# Substitutions in an antibody Fv against a Janthinobacterium secreted protein

An aspartate set between two glycines in a loop was the most distinctive residue of the site on the target, a secreted protein from Janthinobacterium. The site also included a short helix and a hydrophobic patch around a tryptophan.

Target sequence: MKLAALLLSTACLSAQAQAQVQPPIVLDGQYSARTDEMSLQIIGERVCFVPDKAQWSRLPRPAATHAVWFCFSNDGEARRLLRVPARQADNCGWQARARIVIDTYQAYVEQGDGNDMARLASVVKVAQPNAIACE

Starting Fv: VH: EVQLVESGGGLVQPGGSLRLSCAASGFTFSNFFMNWVRQAPGKGLEWVGQIFTEKYSYTTHYAESVKGRFTISRDDSKNSLYLQMNSLKTEDTAVYYCARLEYLTPSIDYWGQGTTVTVSS VL: DIVMTQTPLSLSVTPGQPASISCKSSQSVPGLVSFTQLNWVLQKPGQSPQRLIYEVSNRASGVPDRFSGSGSGTDFTLKISRVEAEDVGVYYCMQTGKVHTFGQGTKLEIK

The predicted pose of the binder on its target:
């Protein structure tokens, strides 16, 4: 795992079958870049994406009874490509609809407190962002 | 198969202390946020507090009505959740439920059977 | 804290008739990433509470399709298309967040 012996870290990581680059997947949905206290504690400053429900079955994951969402593993690039506005003190983040292309999907398959991740390859289009009110 | 079993309830005088336990089985306890919810006799449900997992440094949050008096803890090696209640008041009289949070929904998906705490002089 | 207000607080329904319960929040119900962490909980007489609806409209496992949830922002509704005797109990709306809060409950009885 976090092998204190760094000499075997790559061999341990190869056990995740989902680590390979996958064919690109085009998705429609909404990104969110939240900065409220709970989001920062749980997710950090990551941009996350909720695909439209009709597209959840396109993702390489077991079927779920909950909303399917993921955060971008290449967060800095994702913010640039989605044109996420700079953080402002008077709101708790930004959200917008987008059509995106992802290619490296990592499903969280354990029960519990994890979430899926994906690499943003490109943005086909992104709507004007809306500020998220603080709770 | 998921089971949550509360214990430790009883009769205590105002100003006293009591420690509740919840034994969990049928799931990987250490991966789940856990909650305490209470219900006073004839009243509705009231959230008491929650505790996060080791990944989040076991961070706790409390309802204002119990803050400073109640402490939530967990022992992942024993699959156990705890509620330490100090400076008890008559309004703390309730059935106390252990509850599991399903992170990805997020919602409480399993509840225990409850243990009764009576604070009376 | 977000205050959750349910109406009515008590409901008496003839079997086979519909029922509707309103839940209004004092401010928009938050979500971690999903938009809305609004849940419905049922407590049958003498039993522990149980999850009924999560994420506004998703039925928990084993919940009949006569139960449906809807709403957005601050206004949410639970509907039962045809009430049955087994539906007796108290229904709570609940928001989940840093601090969780419940509505007051709506007691459903059979007329």
């Amino acid at each position: 795992m976090k092998l204190a012996a760094l000499l075997l870290s790559t061999a341990c990581l190869s056990a995740q079958a989902q680590a390979q680059v996958q064919p690109p997947i085009v998705l429609d949905g909404q990104y969110s870049a939240r900065t409220d206290e709970m989001s920062l504690q749980i997710i950090g400053e990551r941009v996350c994406f909720v695909p439209d429900k009709a597209q959840w079955s396109r993702l390489p994951r077991p079927a779920a009874t909950h909303a399917v969402w993921f955060c971008f593993s290449n967060d800095g690039e994702a913010r640039r490509l989605l044109r996420v506005p700079a953080r402002q003190a008077d709101n708790c983040g930004w959200q917008a609809r987008a059509r995106i292309v992802i290619d490296t999907y990592q499903a969280y398959v354990e029960q519990g407190d994890g979430n899926d991740m994906a690499r943003l390859a490109s943005v086909v289009k992104v709507a004007q962002p809306n500020a998220i009110a603080c709770e | 198969e998921v089971q949550l079993v509360e214990s430790g309830g009883g009769l205590v005088q105002p100003g006293g202390s009591l420690r509740l336990s919840c034994a969990a089985s049928g799931f990987t306890f250490s991966n789940f946020f856990m909650n305490w919810v209470r219900q006073a006799p004839g009243k509705g449900l009231e959230w008491v507090g929650q505790i996060f997992t080791e990944k989040y440094s076991y961070t706790t949050h409390y309802a204002e009505s119990v803050k400073g008096r109640f402490t939530i803890s967990r022992d992942d090696s024993k699959n156990s959740l705890y509620l330490q209640m100090n400076s008890l008041k008559t309004e703390d009289t309730a059935v106390y439920y252990c509850a599991r949070l399903e992170y990805l929904t997020p919602s409480i998906d399993y509840w225990g059977q409850g243990t009764t705490v009576t604070v009376s002089s | 804290d977000i205050v959750m207000t349910q109406t009515p607080l008590s409901l008496s329904v003839t079997p086979g008739q519909p029922a509707s319960i309103s839940c209004k929040s004092s401010q928009s119900v938050p979500g971690l990433v999903s938009f809305t962490q609004l849940n419905w909980v049922l407590q049958k007489p003498g039993q522990s509470p149980q999850r009924l609806i999560y994420e506004v409209s998703n039925r928990a496992s084993g919940v009949p399709d006569r139960f449906s949830g809807s709403g957005s922002g601050t206004d949410f509704t639970l509907k039962i298309s045809r009430v049955e005797a087994e539906d007796v109990g108290v229904y709570y709306c609940m928001q989940t967040g840093k601090v969780h809060t419940f509505g007051q409950g709506t007691k459903l009885e059979i007329k």

All structures and effects described here were predicted by a structural model and, although plausible, were not verified by measurement. Numbering is sequential along each chain. Binder residues are marked VH or VL, and unmarked residues belong to the target.

At the start, the VH loops surrounded the aspartate, D113, and met the helix at Q41 and I42, while CDR-L1 lay across I43, C48 and W69. Each round modified the best design so far, called the reference, and was compared with it.

1. VL F35->Y made no appreciable difference in the prediction. The CDR-L1 phenylalanine had no steady target contact, whereas the tyrosine rested against V50, W56 and A67, and VL L32 reached W69. These additions brought no evident benefit, and the starting design remained the reference.

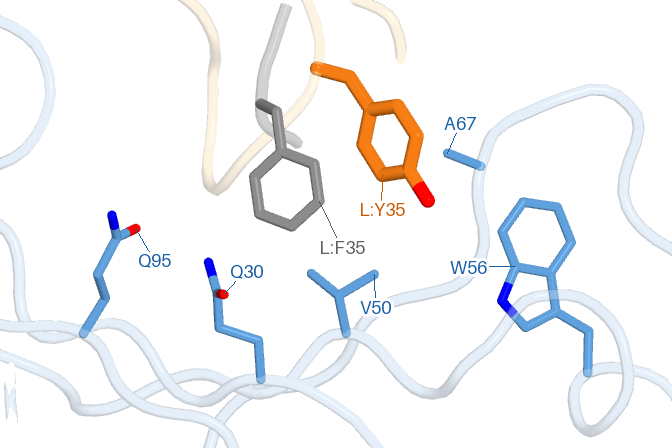
VL F35->Y is shown near V50, W56 and A67, with the old side chain gray, the new one orange and target residues blue. Only one of the repeated predictions is pictured each time, with dashes for its possible hydrogen bonds; only those that persist from model to model count as bonds in the text.

2. VL Y54->N performed about as well as the reference in silico and was not kept. The framework tyrosine had hydrogen-bonded to the backbone of T65, while the shorter asparagine held no lasting contact. VH Y103 gained contact with G112. The bond to T65 appeared dispensable.

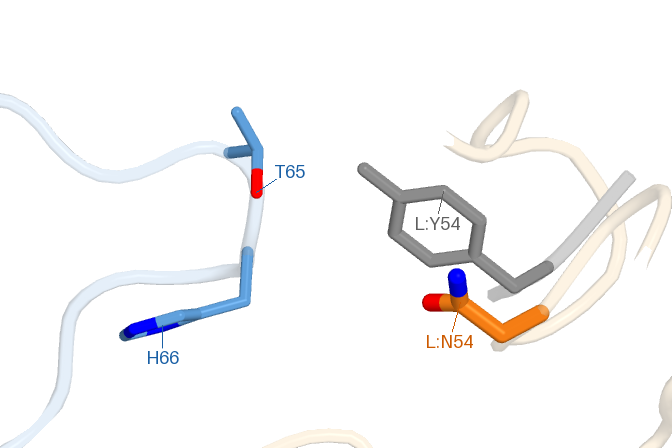
VL Y54->N is shown beside target T65 and H66.

3. VH Y103->E + VH L104->K + VL S34->R came out far behind in the prediction. In CDR-H3, VH Y103 had lain against I42, D113 and G114, and VH L104 against H66, W69 and N115; VL S34 had no regular partner. The variant could not be placed reliably on the target, so its contacts were unknown. Charges probably suited these packed positions poorly, especially a glutamate near D113, but no single substitution could be blamed.

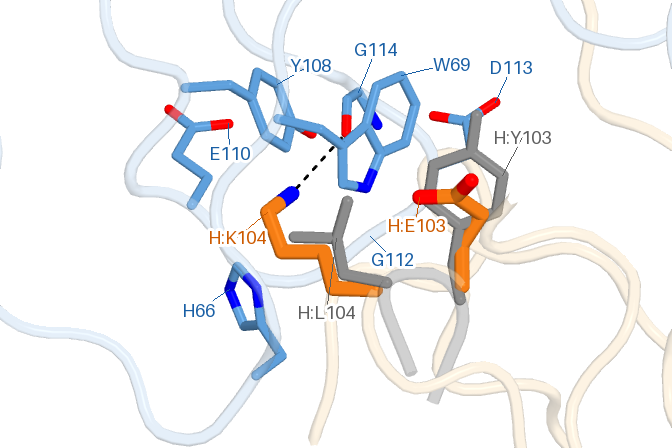
VH Y103->E + VH L104->K are shown with target H66, W69, D113 and G114.

4. VH N31->R + VL V33->I + VL T96->S outperformed the reference in silico and replaced it. The CDR-H1 arginine gave up the asparagine's hydrogen bond to the Q111 backbone, kept the main-chain bond with D113 and added a salt bridge to that aspartate. VL I33 retained contact with C48 and W69, extended to I43 and bonded to R34 through its backbone. VL S96 only grazed M38. Charge pairing and fuller hydrophobic packing were both plausible causes, which this round could not separate.

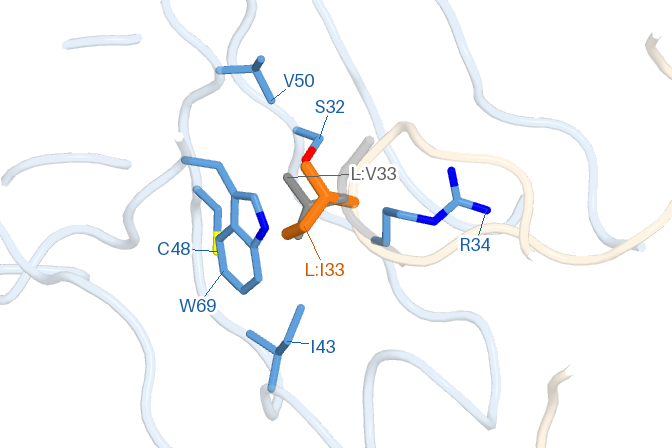
VL V33->I is shown among target R34, I43, C48 and W69.

5. VH R31->Y + VH Y103->R + VL S28->R was predicted to destabilize the complex. VH Y31 leaned on G112 but lacked the salt bridge and main-chain bond to D113. VH R103 hydrogen-bonded to the backbones of I42, D113 and G114, yet lost the ring's packing against the glycines. VL R28 lost the serine's faint contact with E135. The added hydrogen bonds apparently did not repay the losses.

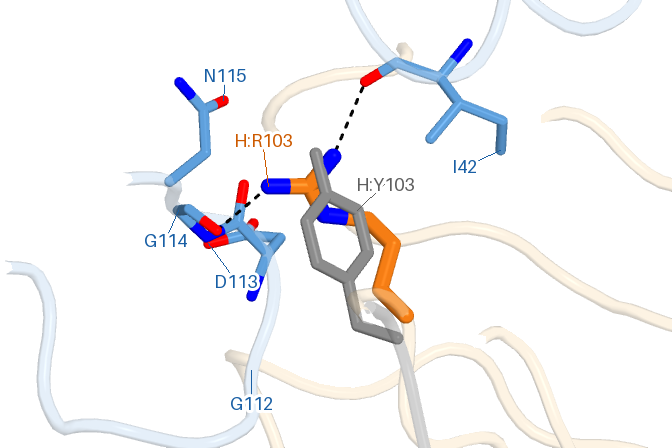
VH Y103->R is shown with target I42 and the loop from G112 to N115.

6. For VH T53->E, the predicted effect was negative. The CDR-H2 threonine had sat against D113 and hydrogen-bonded to it. Glutamate stayed close but replaced a hydroxyl with a like charge, so repulsion was the likely cause. New hydrogen bonds from VH T28 to Q111 did not rescue the variant, which also lost the bond from VH H61 to Q41.

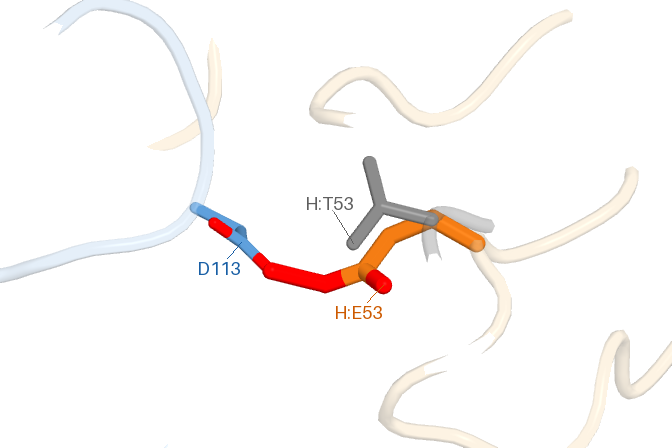
VH T53->E is shown next to target D113.

7. VL G31->P came out ahead in the prediction and was carried forward. The glycine had only brushed R34 and S39, whereas the proline ring settled against R34, although the backbone bond from VL I33 to R34 disappeared. Proline restricts backbone motion, so it may have steadied CDR-L1 as well as adding surface.

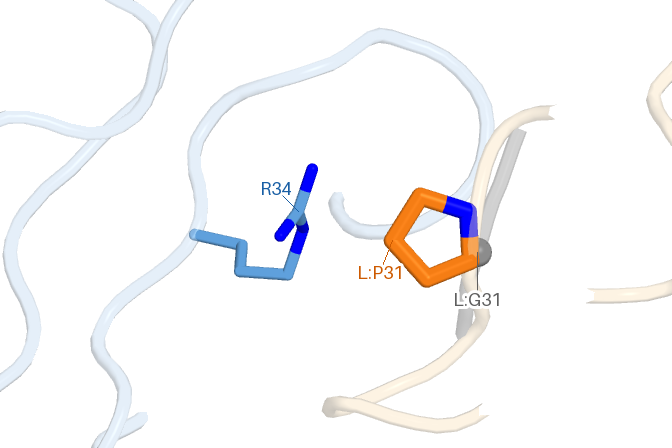
VL G31->P is shown beside target R34.

8. VH Y103->E + VL I33->W + VL S34->V underperformed severely in silico. The glutamate bonded to the D113 backbone but lost the tyrosine's contacts with I42, G112, G114 and N115. The tryptophan kept I43 and lost C48 and W69, while VL V34 met W69 instead. The Fv shifted on the target, perhaps because of an acid beside D113, excess bulk in CDR-L1, or both.

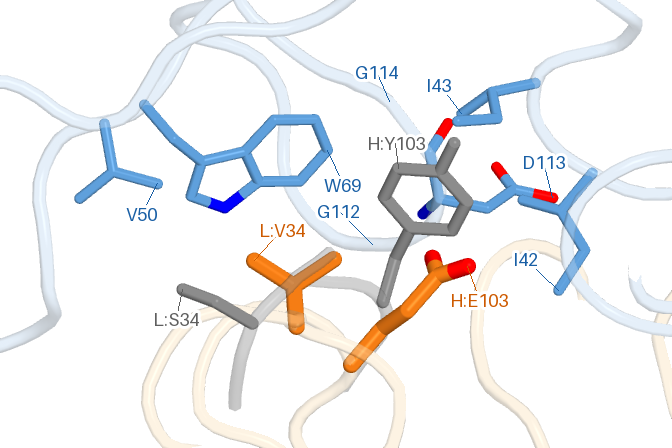
VH Y103->E + VL S34->V are shown with target I42, V50, W69 and D113.

9. VH K55->E + VH Y103->F + VL S28->V was expected to hurt. The lysine had hydrogen-bonded to the D113 backbone, whereas the glutamate scarcely reached that residue. VH F103 preserved the ring's packing but lost a hydrogen bond to N115, and VL V28 made firmer contact with E135. Either lost bond, or the charge reversal near D113, could have accounted for the result.

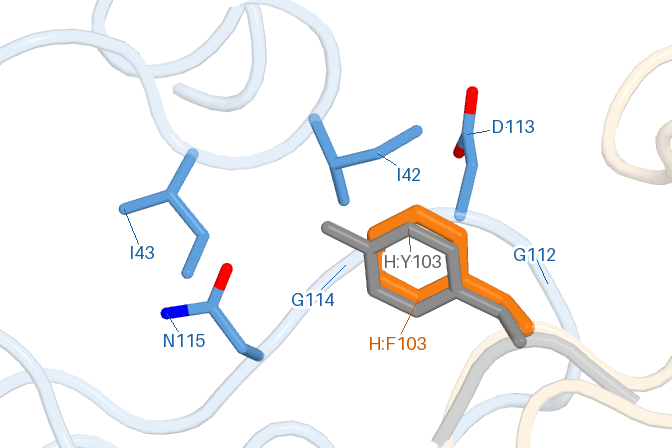
VH Y103->F is shown with target I42, D113 and N115.

10. VH F52->M came out level in the prediction, and the reference stood. The CDR-H2 phenylalanine had covered Q41 and I42, while methionine met only Q41. An aromatic ring did not seem essential at this part of the helix.

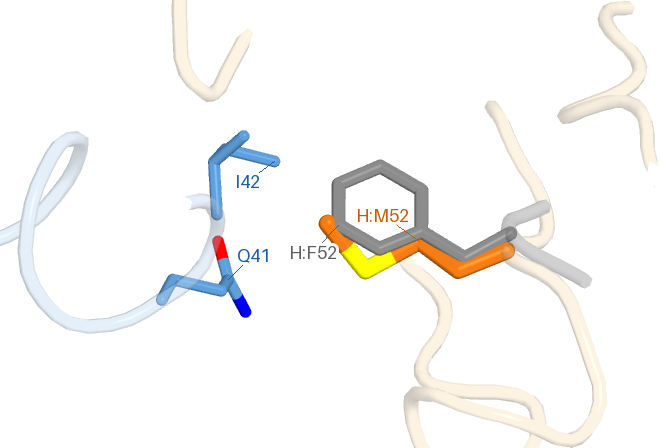
VH F52->M is shown against target Q41 and I42.

11. VH R31->F fell behind in the prediction. In this reference the arginine formed its salt bridge with E110. Phenylalanine lay against E110 and kept the main-chain bond with D113, but offered no charge. The salt bridge from VL K98 to E37 also disappeared. This single substitution suggested that the acidic loop preferred a cation to a hydrophobic ring here.

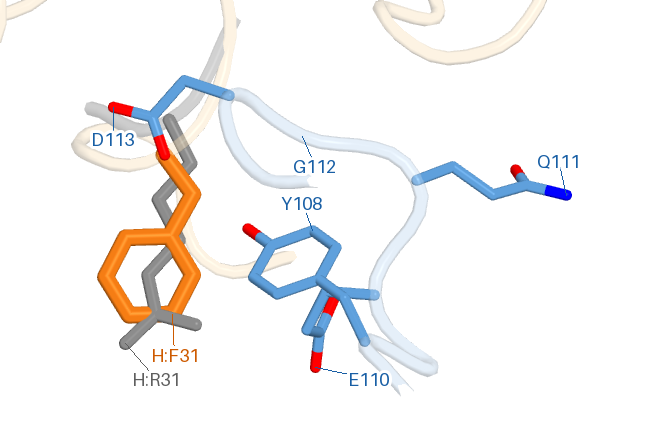
VH R31->F is shown near target Y108, E110 and D113.

12. VL K98->L was predicted to stabilize the complex and entered the reference. The CDR-L3 lysine had formed a salt bridge with E37, whereas leucine spread along the helix over E37, M38, Q41 and I42. Elsewhere, VH F33 left I42 and VH F52 left Q41. Exposed salt bridges often yield little because water competes for both charges, so covering nonpolar surface was probably worth more.

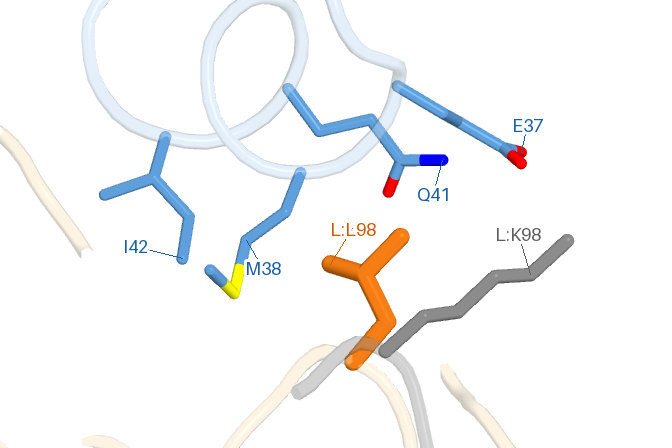
VL K98->L is shown with target E37, M38, Q41 and I42.

13. For VL I33->V, the predicted effect was neutral, and isoleucine stayed. Valine held W69 but lost I43 and C48, and VL L32 slipped off M38. The extra carbon thus seemed to matter little in this background, which pointed toward VH R31 as a source of the gain in round 4 without proving it.

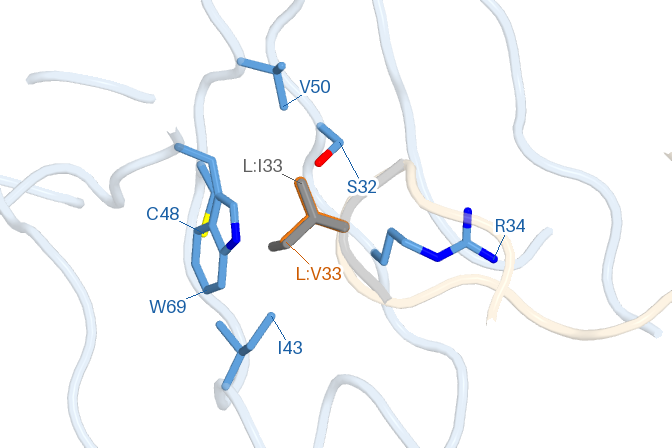
VL I33->V is shown among target I43, C48 and W69.

14. VL Y54->T was expected neither to help nor to hurt and was set aside. Like asparagine earlier, threonine lost the hydrogen bond to the T65 backbone and found no other partner, again suggesting that this contact contributed little.

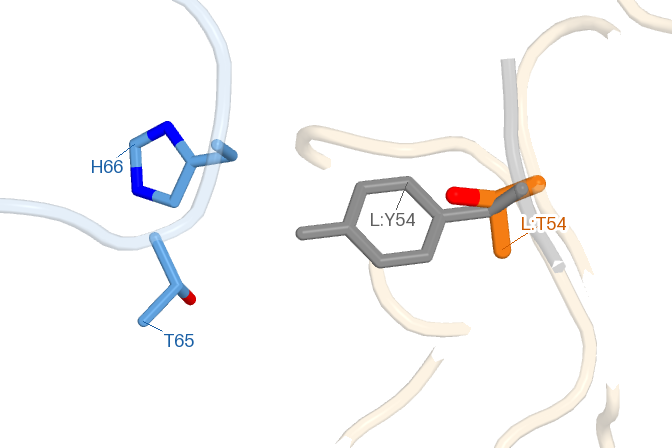
VL Y54->T is shown beside target T65 and H66.

15. VH Y56->F roughly matched the reference in silico without replacing it. Phenylalanine remained against I42 and D113 but lost contact with Q41 and the hydrogen bond to the I42 backbone. VH Y103 gained a bond to that backbone, which may have compensated.

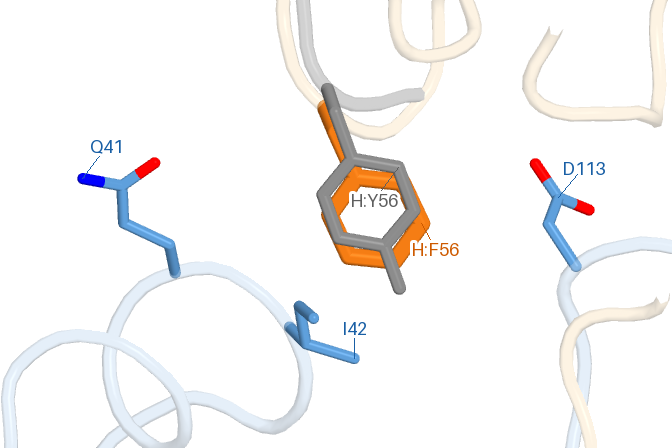
VH Y56->F is shown with target Q41, I42 and D113.

16. For VH R31->L + VH Y103->Q + VL L98->A, the predicted effect was strongly negative. The arginine had bonded to Y108 and D113, while leucine merely skimmed the loop. Glutamine kept D113 but lost I42 and both glycines, and alanine hardly reached the helix that VL L98 had covered. Contacts thinned at all these positions together, so their shares of the loss were unknown.

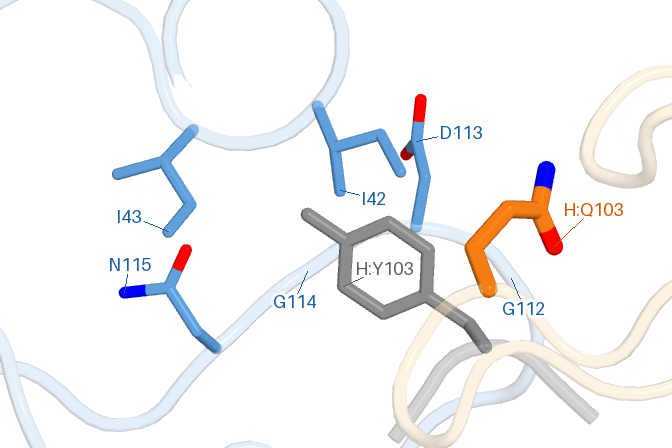
VH Y103->Q is shown with target I42, G112, D113 and G114.

17. VL F35->V left the prediction essentially unchanged and was not adopted. By now the phenylalanine rested on V50, A67 and W69, whereas valine only brushed A67 and W69. New contacts from VL Y54 to T65 and from VL E55 to H66 and A67 may have offset the loss.

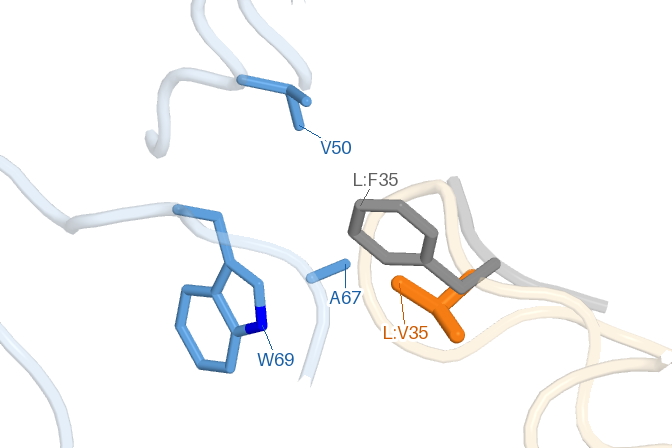
VL F35->V is shown near target V50, A67 and W69.

The best design was the reference established in round 12, carrying VH N31->R + VL G31->P + VL V33->I + VL T96->S + VL K98->L. It came out far ahead of the start in the prediction, with a confidently modelled interface.

Final Fv: VH: EVQLVESGGGLVQPGGSLRLSCAASGFTFSRFFMNWVRQAPGKGLEWVGQIFTEKYSYTTHYAESVKGRFTISRDDSKNSLYLQMNSLKTEDTAVYYCARLEYLTPSIDYWGQGTTVTVSS VL: DIVMTQTPLSLSVTPGQPASISCKSSQSVPPLISFTQLNWVLQKPGQSPQRLIYEVSNRASGVPDRFSGSGSGTDFTLKISRVEAEDVGVYYCMQSGLVHTFGQGTKLEIK

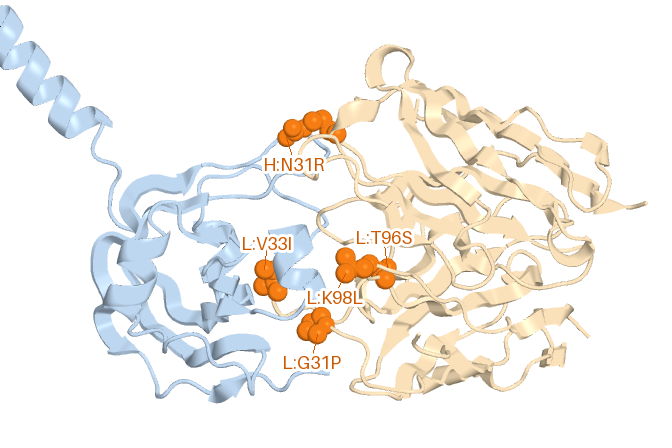
The final complex is shown with the target pale blue, the binder pale orange and the side chains that differ from the start as orange spheres.

Around the target's acidic loop, the predictions favored positive charge and hydrogen-bond donors: VH R31 within reach of D113 or E110, the small hydroxyl of VH T53 and, less certainly, VH K55. They also favored keeping the aromatic VH Y103 between that loop and I42, and the nonpolar VH L104 against W69, although these were changed only alongside other residues. On the light chain they preferred VL L98 along the helix and VL P31 against R34, with either isoleucine or valine at VL position 33 beside W69. VH F52, VH Y56, VL F35 and VL Y54 tolerated the replacements tried. The changes to avoid, by these predictions, were acids near D113, loss of the charge at VH R31, and combinations that put charged, much smaller or oversized side chains at the closely packed positions.